A tryptophan on a helix of the target, a FecR N-terminal domain-containing protein from Pseudomonadota, is the landmark of this site. Nearby lie a second helix with many hydrophobic side chains and a proline-rich loop. The binder is an antibody Fv, with VH and VL each numbered sequentially. All structures and outcomes here are computed, and none has been checked by experiment.

Target: MNPTSSSPNPGVWEAALAWVQRQHDESAFDAAAQQELIAWLRQDPEHRRAYDRAARLWLIAGLVPPVNDLDPPSDCKGPTDA

Starting Fv: VH: EVQLVQSGAEVKKPGASVKVSCKASGYNISYYVTYWVRQAPGQGLEWIGEILPGYNYINFNEKFKSRATLTVDTSTSTAYLELSSLRSEDTAVYYCARIGKYYYWGQGTLVTVSS VL: DIQMTQSPSSLSASVGDRVTITCKASQNIYIFLAWFQQKPGKAPKGLIYSASKLESGVPSRFSGSGSGTDFTLTISSLQPEDFATYYCQQAFDTERTFGQGTKVEIK

Each round mutates the parent sequence, the best design so far. Binder residues are marked VH or VL; unmarked residues belong to the target.

## Round 1: VL 92 and 96

VL F92W enlarges a ring that rests on W13 and L57, and VL R96F removes a hydrogen bond to the I60 backbone. The binder with these mutations should bind far less avidly than the parent sequence.

No reliable pose emerges, so the new contacts are unknown. An oversized indole or the loss of a polar, charged side chain could be responsible.

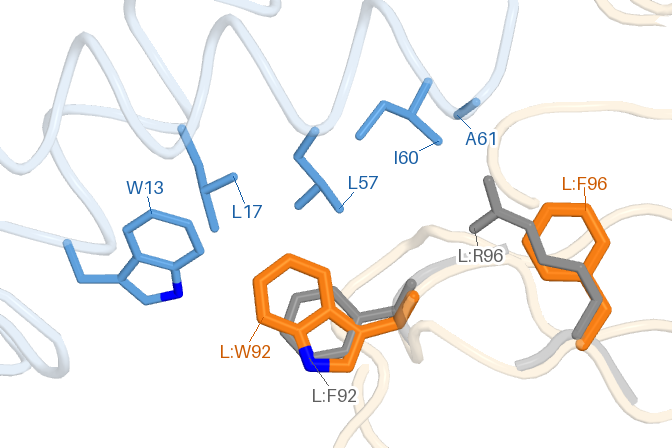
VL F92W and R96F laid onto the parent's pose near target W13, L57 and I60, with old side chains gray, new ones orange and target residues blue. The close-ups each come from a single predicted structure, whose polar contacts are dashed; some don't hold up in repeat predictions, and the text doesn't count them.

## Round 2: VH 31, 32 and 99

VH Y31F and Y32W change two tyrosines lying against P66, while VH I99L alters a residue that grazes A61 and G62. For this set, predicted binding is lower.

The pose shifts: VH F31 only brushes P66, VH W32 moves onto P65, and VH L99 keeps a faint contact with A61. Aromatic rings stack well on proline, so looser packing at P66 may contribute.

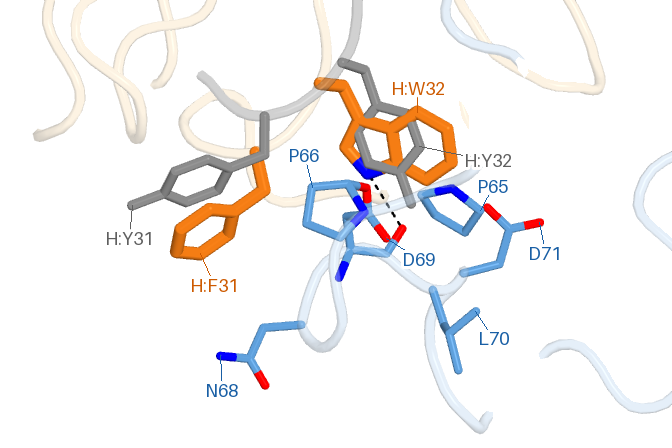
VH Y31F and Y32W beside the target loop, including P65, P66 and D69.

## Round 3: VH 99, VL 31 and 91

The mutations are VH I99V, VL I31F and VL A91L. In the parent, VL I31 leans on Q21, VH I99 skims A61 and G62, and VL A91 skims L57 and A61. Computed against the parent sequence, the outcome is flat for binding.

VL F31 adds W58 to its Q21 contact, VL L91 settles against A61, and VH V99 stays marginal. The larger side chains fit, but the extra packing brings no evident benefit, and the parent is kept.

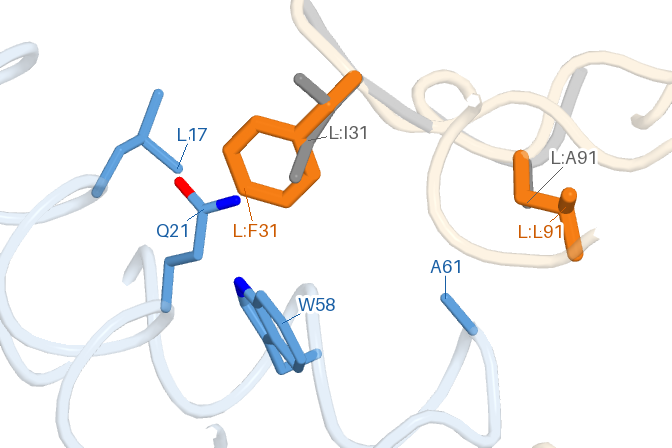
VL I31F and A91L near target Q21, W58 and A61, with the old binder laid onto the new pose.

## Round 4: VH 100, VL 56

VH G100H adds a side chain where glycine just reaches G62, and VL S56Q changes a residue with no stable target contact. The predicted outcome for engagement of the target is essentially no change.

In a shifted pose, VH H100 hydrogen-bonds to the V64 backbone and lies against V64 and P65, while VL Q56 remains unengaged. Losing glycine's flexibility may offset the new bond. Neither mutation is kept.

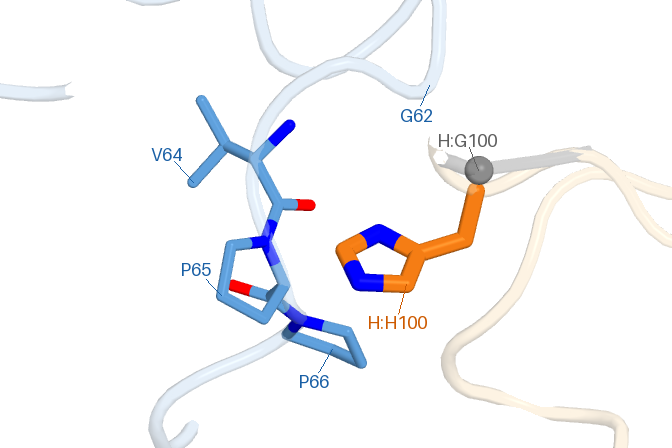
VH G100H near target G62, V64 and P65, with the old binder laid onto the new pose.

## Round 5: VH 101, VL 96

VH K101R replaces a lysine in light contact with H24, G62 and L63, and VL R96K replaces the arginine bonded to the I60 backbone. With these changes, predicted affinity rises, and both enter the parent sequence.

The pose adjusts, and VH R101 hydrogen-bonds to the backbones of H24 and L63 while resting on P65. VL K96 only grazes I60. A guanidinium group carries several donors, so it plausibly helps by bridging the first helix and the loop.

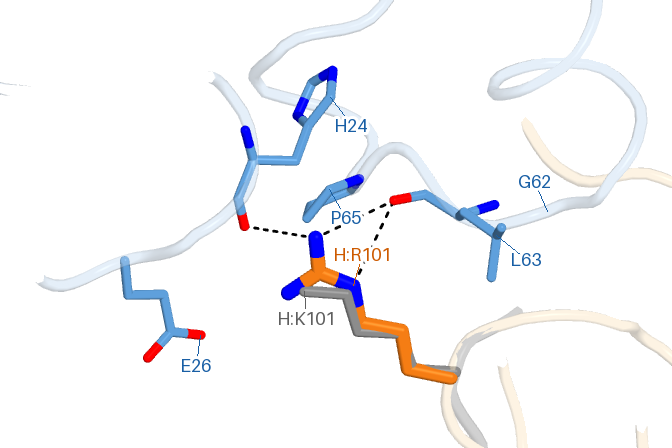
VH K101R among target H24, L63 and P65, with the old binder laid onto the new pose.

## Round 6: VH 32 and 55

VH Y32N removes a ring from P66, and VH Y55F takes the hydroxyl off a ring touching L59. Applied to the parent sequence, the pair is predicted to disfavor binding.

VH F55 stays on L59, but VH N32 has no lasting contact and VH R101 leaves P65. The shifted pose gains a backbone hydrogen bond between VH G100 and G62 and a salt bridge between VL K53 and D25. These apparently do not repay the lost proline packing.

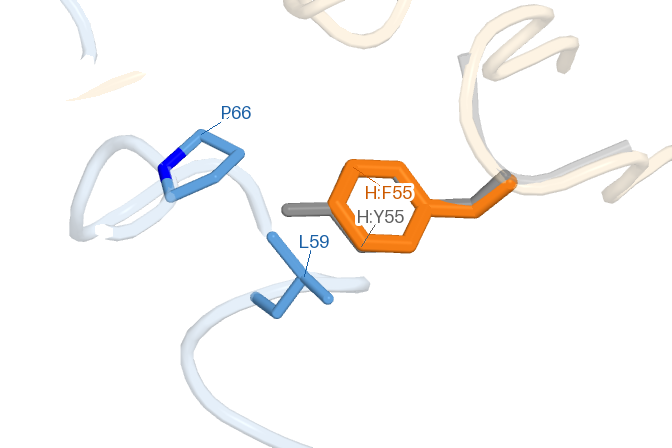
VH Y55F with target L59 and P66, the old binder laid onto the new pose.

## Round 7: VH 33 and 101

VH V33W enlarges a valine seated on I60, and VH R101F replaces the arginine that bridges H24 and L63 and touches P65. This binder is expected to bind less avidly than the parent sequence.

VH W33 hydrogen-bonds to the L59 backbone, and VH F101 meets L63 but has no side-chain donor. As the pose moves, VH Y32 loses P66, and VH L52 and Y55 lose L59. Both the broken bridge and displacement by the indole are plausible causes.

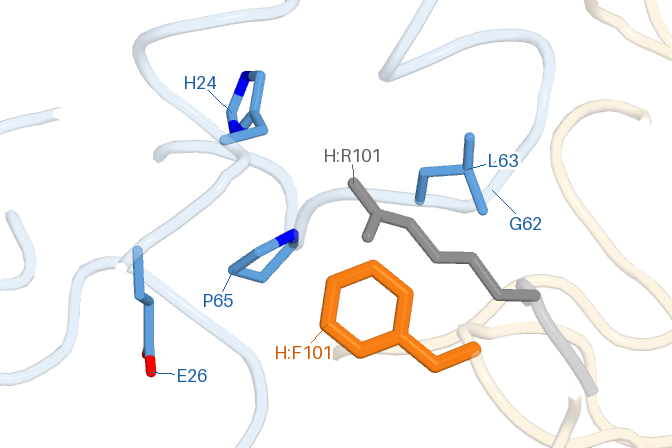
VH R101F among target H24, L63 and P65.

## Round 8: VH 31, VL 92 and 93

VH Y31N removes a ring that now sits on P72, VL F92Y adds a hydroxyl to the ring on W13 and L57, and VL D93S neutralizes a residue without steady contact. For this trio, modelled binding is higher, and all three are carried forward.

VL Y92 keeps its packing and hydrogen-bonds to W13, while VH N31 and VL S93 make no persistent contact. In the shifted pose, VH R101 gains a backbone-to-backbone bond with G62, and VL Y30 loses its own bond to W13. The new hydroxyl may help, but its effect is not isolated.

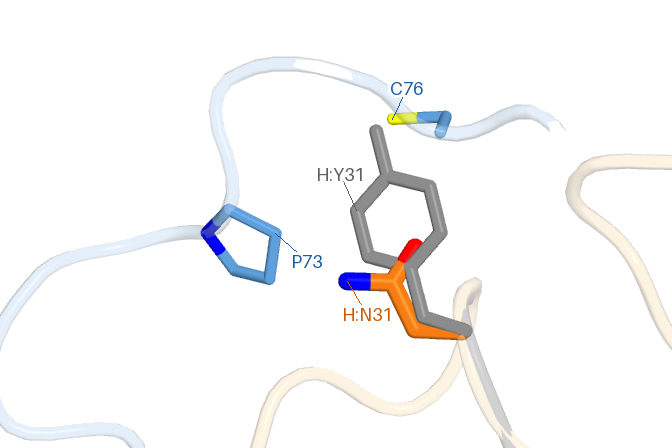
VH Y31N near target P73 and C76, with the old binder laid onto the new pose.

## Round 9: VH 57 and 100, VL 32

VH Y57R changes a ring on I60, and VH G100T a glycine that brushes G62. VL F32Y alters a ring enclosed by L17, L57, W58, A61 and L63. Computed against the parent sequence, the outcome is strongly negative for binding.

The pose shifts, yet VH R57 and VL Y32 keep the same partners, and VH T100 skims G62 and P66. The contacts alone do not explain the drop. Placing a hydroxyl in a hydrophobic pocket, or a charge against I60, may carry a desolvation cost.

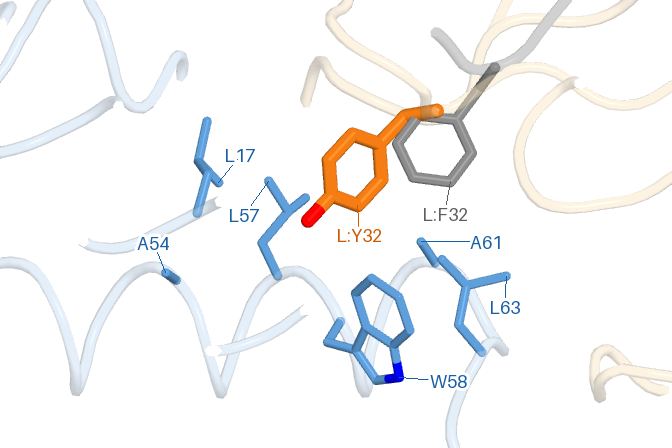
VL F32Y among target L17, L57, W58, A61 and L63.

## Round 10: VL 50, 91 and 92

VL S50Q lengthens a residue at the edge of W58 and L63, VL A91D puts a charge where alanine meets A61, and VL Y92W replaces the tyrosine that bonds to W13 and covers L57. The predicted outcome for engagement is a large loss.

The complex cannot be modelled with confidence. A carboxylate likely suits this nonpolar patch poorly, and tryptophan at VL 92 again accompanies a steep fall, although it is never tested alone.

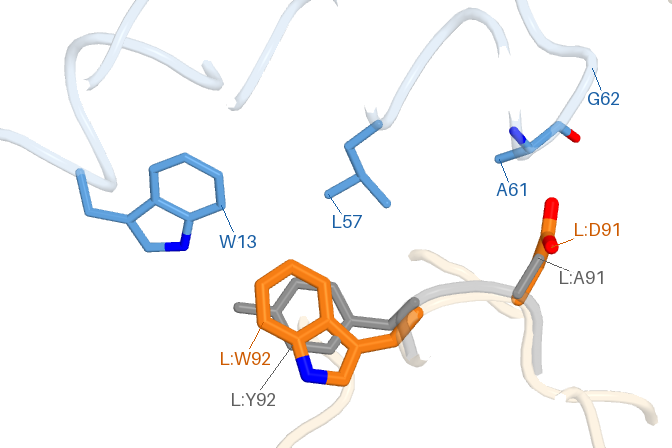
VL Y92W and A91D laid onto the parent's pose near target W13, L57 and A61.

## Round 11: VH 28 and 99, VL 96

VH N28T, VH I99P and VL K96R all change glancing contacts: the first with D69 and P73, the second with A61 and G62, the third with I60. With the binder so modified, predicted affinity holds steady, and the parent stays.

VH T28 still grazes D69, and VH P99 grazes A61 and G62. VL R96 regains its bond to the I60 backbone, while the shifted pose takes VL A91 off A61. These effects may be small or may cancel.

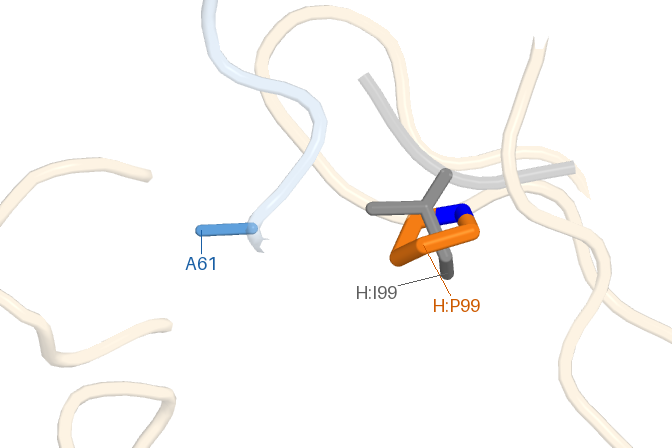
VH I99P beside target A61, with the old binder laid onto the new pose.

## Round 12: VH 33 and 52

VH V33W replaces the valine on I60, and VH L52D the leucine on L59. Applied to the parent sequence, they strongly disfavor predicted binding.

There is no dependable pose to inspect. L59 and I60 form an aliphatic surface, where aspartate probably sheds water without finding a partner and tryptophan may be too bulky.

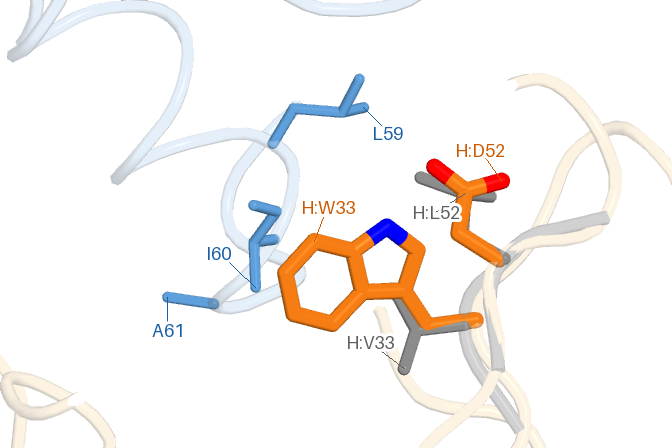
VH V33W and L52D laid onto the parent's pose near target L59, I60 and A61.

## Round 13: VH 33 and 55, VL 30

VH V33I and Y55M change residues touching I60 and L59, respectively, and VL Y30I removes a ring spread across W13, E14 and L17. The resulting binder is predicted to bind far less avidly than the parent sequence.

Its placement on the target is uncertain. All three replacements are hydrophobic, which suggests that shape matters as well as nonpolar character at one or more of these positions.

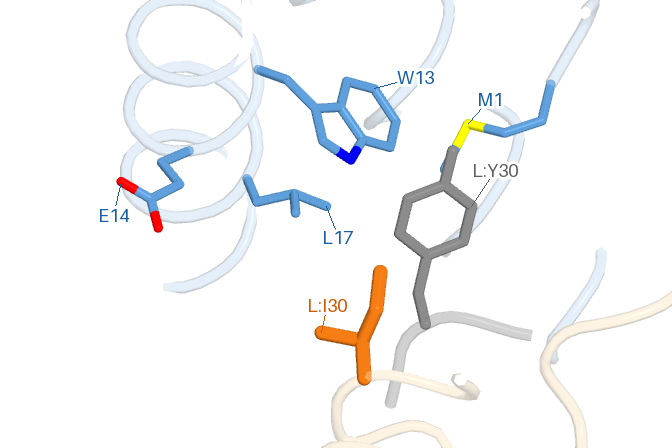
VL Y30I near target W13, E14 and L17.

## Round 14: VH 28 and 99

VH N28T and I99P return on their own, replacing residues that skim D69 and P73, and A61 and G62, respectively. For this pair, predicted binding is steady, and neither is kept.

VH T28 brushes D69, and VH P99 brushes A61 and G62. Comparison with round 11 implies that lysine and arginine are about equivalent at VL 96, which points to VH K101R as the likely source of the gain in round 5.

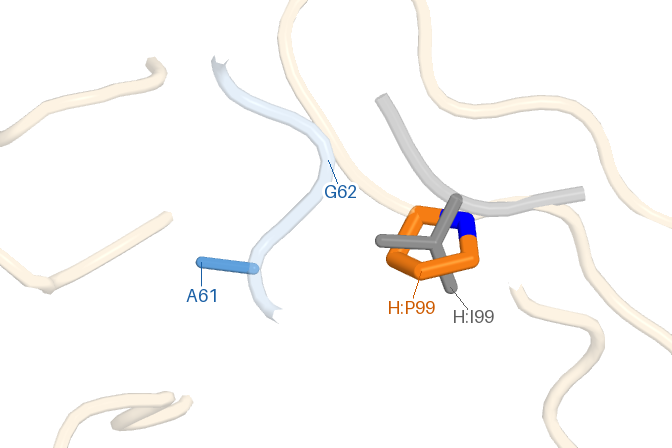
VH I99P beside target A61 and G62.

## Round 15: VL 91 and 94

VL A91S adds a hydroxyl to the residue against A61, and VL T94S trims one with no regular target contact. Computed against the parent sequence, the outcome is positive for binding, and both mutations are kept.

VL S91 stays against A61, VL S94 remains free, and a shift in pose brings VH I99 firmly onto A61. Better seating may explain the gain, though neither serine can be credited separately.

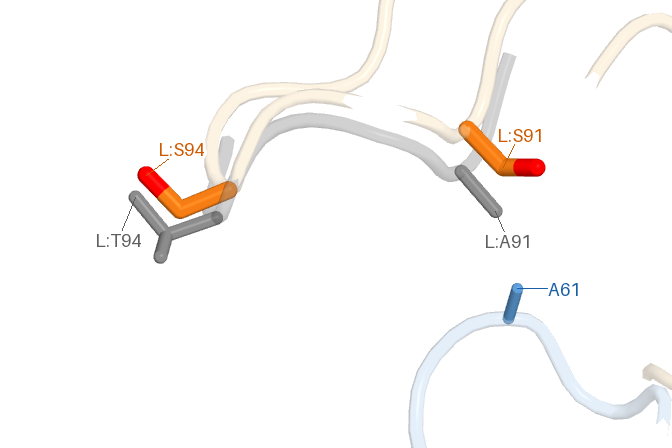
VL A91S and T94S with target A61.

## The resulting design

The round 15 design is the best overall, with far better predicted binding than the start. It carries VH Y31N and K101R, and VL A91S, F92Y, D93S, T94S and R96K.

Final Fv: VH: EVQLVQSGAEVKKPGASVKVSCKASGYNISNYVTYWVRQAPGQGLEWIGEILPGYNYINFNEKFKSRATLTVDTSTSTAYLELSSLRSEDTAVYYCARIGRYYYWGQGTLVTVSS VL: DIQMTQSPSSLSASVGDRVTITCKASQNIYIFLAWFQQKPGKAPKGLIYSASKLESGVPSRFSGSGSGTDFTLTISSLQPEDFATYYCQQSYSSEKTFGQGTKVEIK

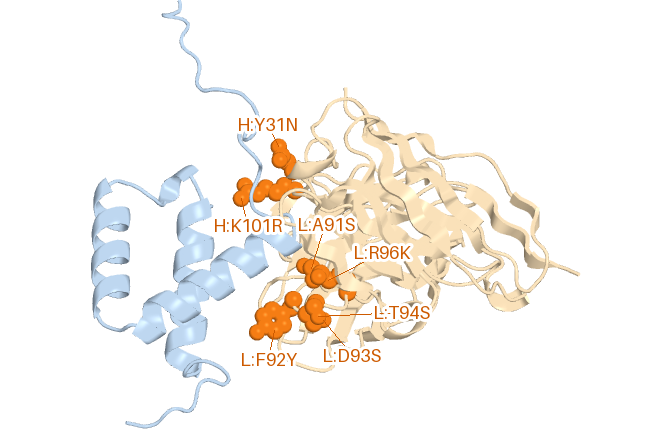
The final complex, with the target pale blue, the binder pale orange and side chains that differ from the start as orange spheres.

## What the target wants

The predictions favor VL aromatics against the helices: VL F32 in the pocket of L17, L57, W58, A61 and L63, VL Y30 across W13, E14 and L17, and VL Y92 on W13 and L57, with a hydrogen bond to W13. Beside A61, the best design has serine at VL 91, though alanine and leucine also fit.

On VH, they favor V33 and Y57 against target I60, VH L52 and Y55 against target L59, and VH Y32 on P66. Arginine at VH 101 supplies the donors that bridge the H24 and L63 backbones. VH 99 accepts several nonpolar side chains.

Every round combines mutations, so the cautions are inferences. The predictions argue against tryptophan at VH 33 or VL 92, charges or buried hydroxyls at VH 52, VH 57 or VL 32, aspartate at VL 91, and removing the rings at VL 30 or VH 32. Extra contacts alone do not ensure better predicted binding.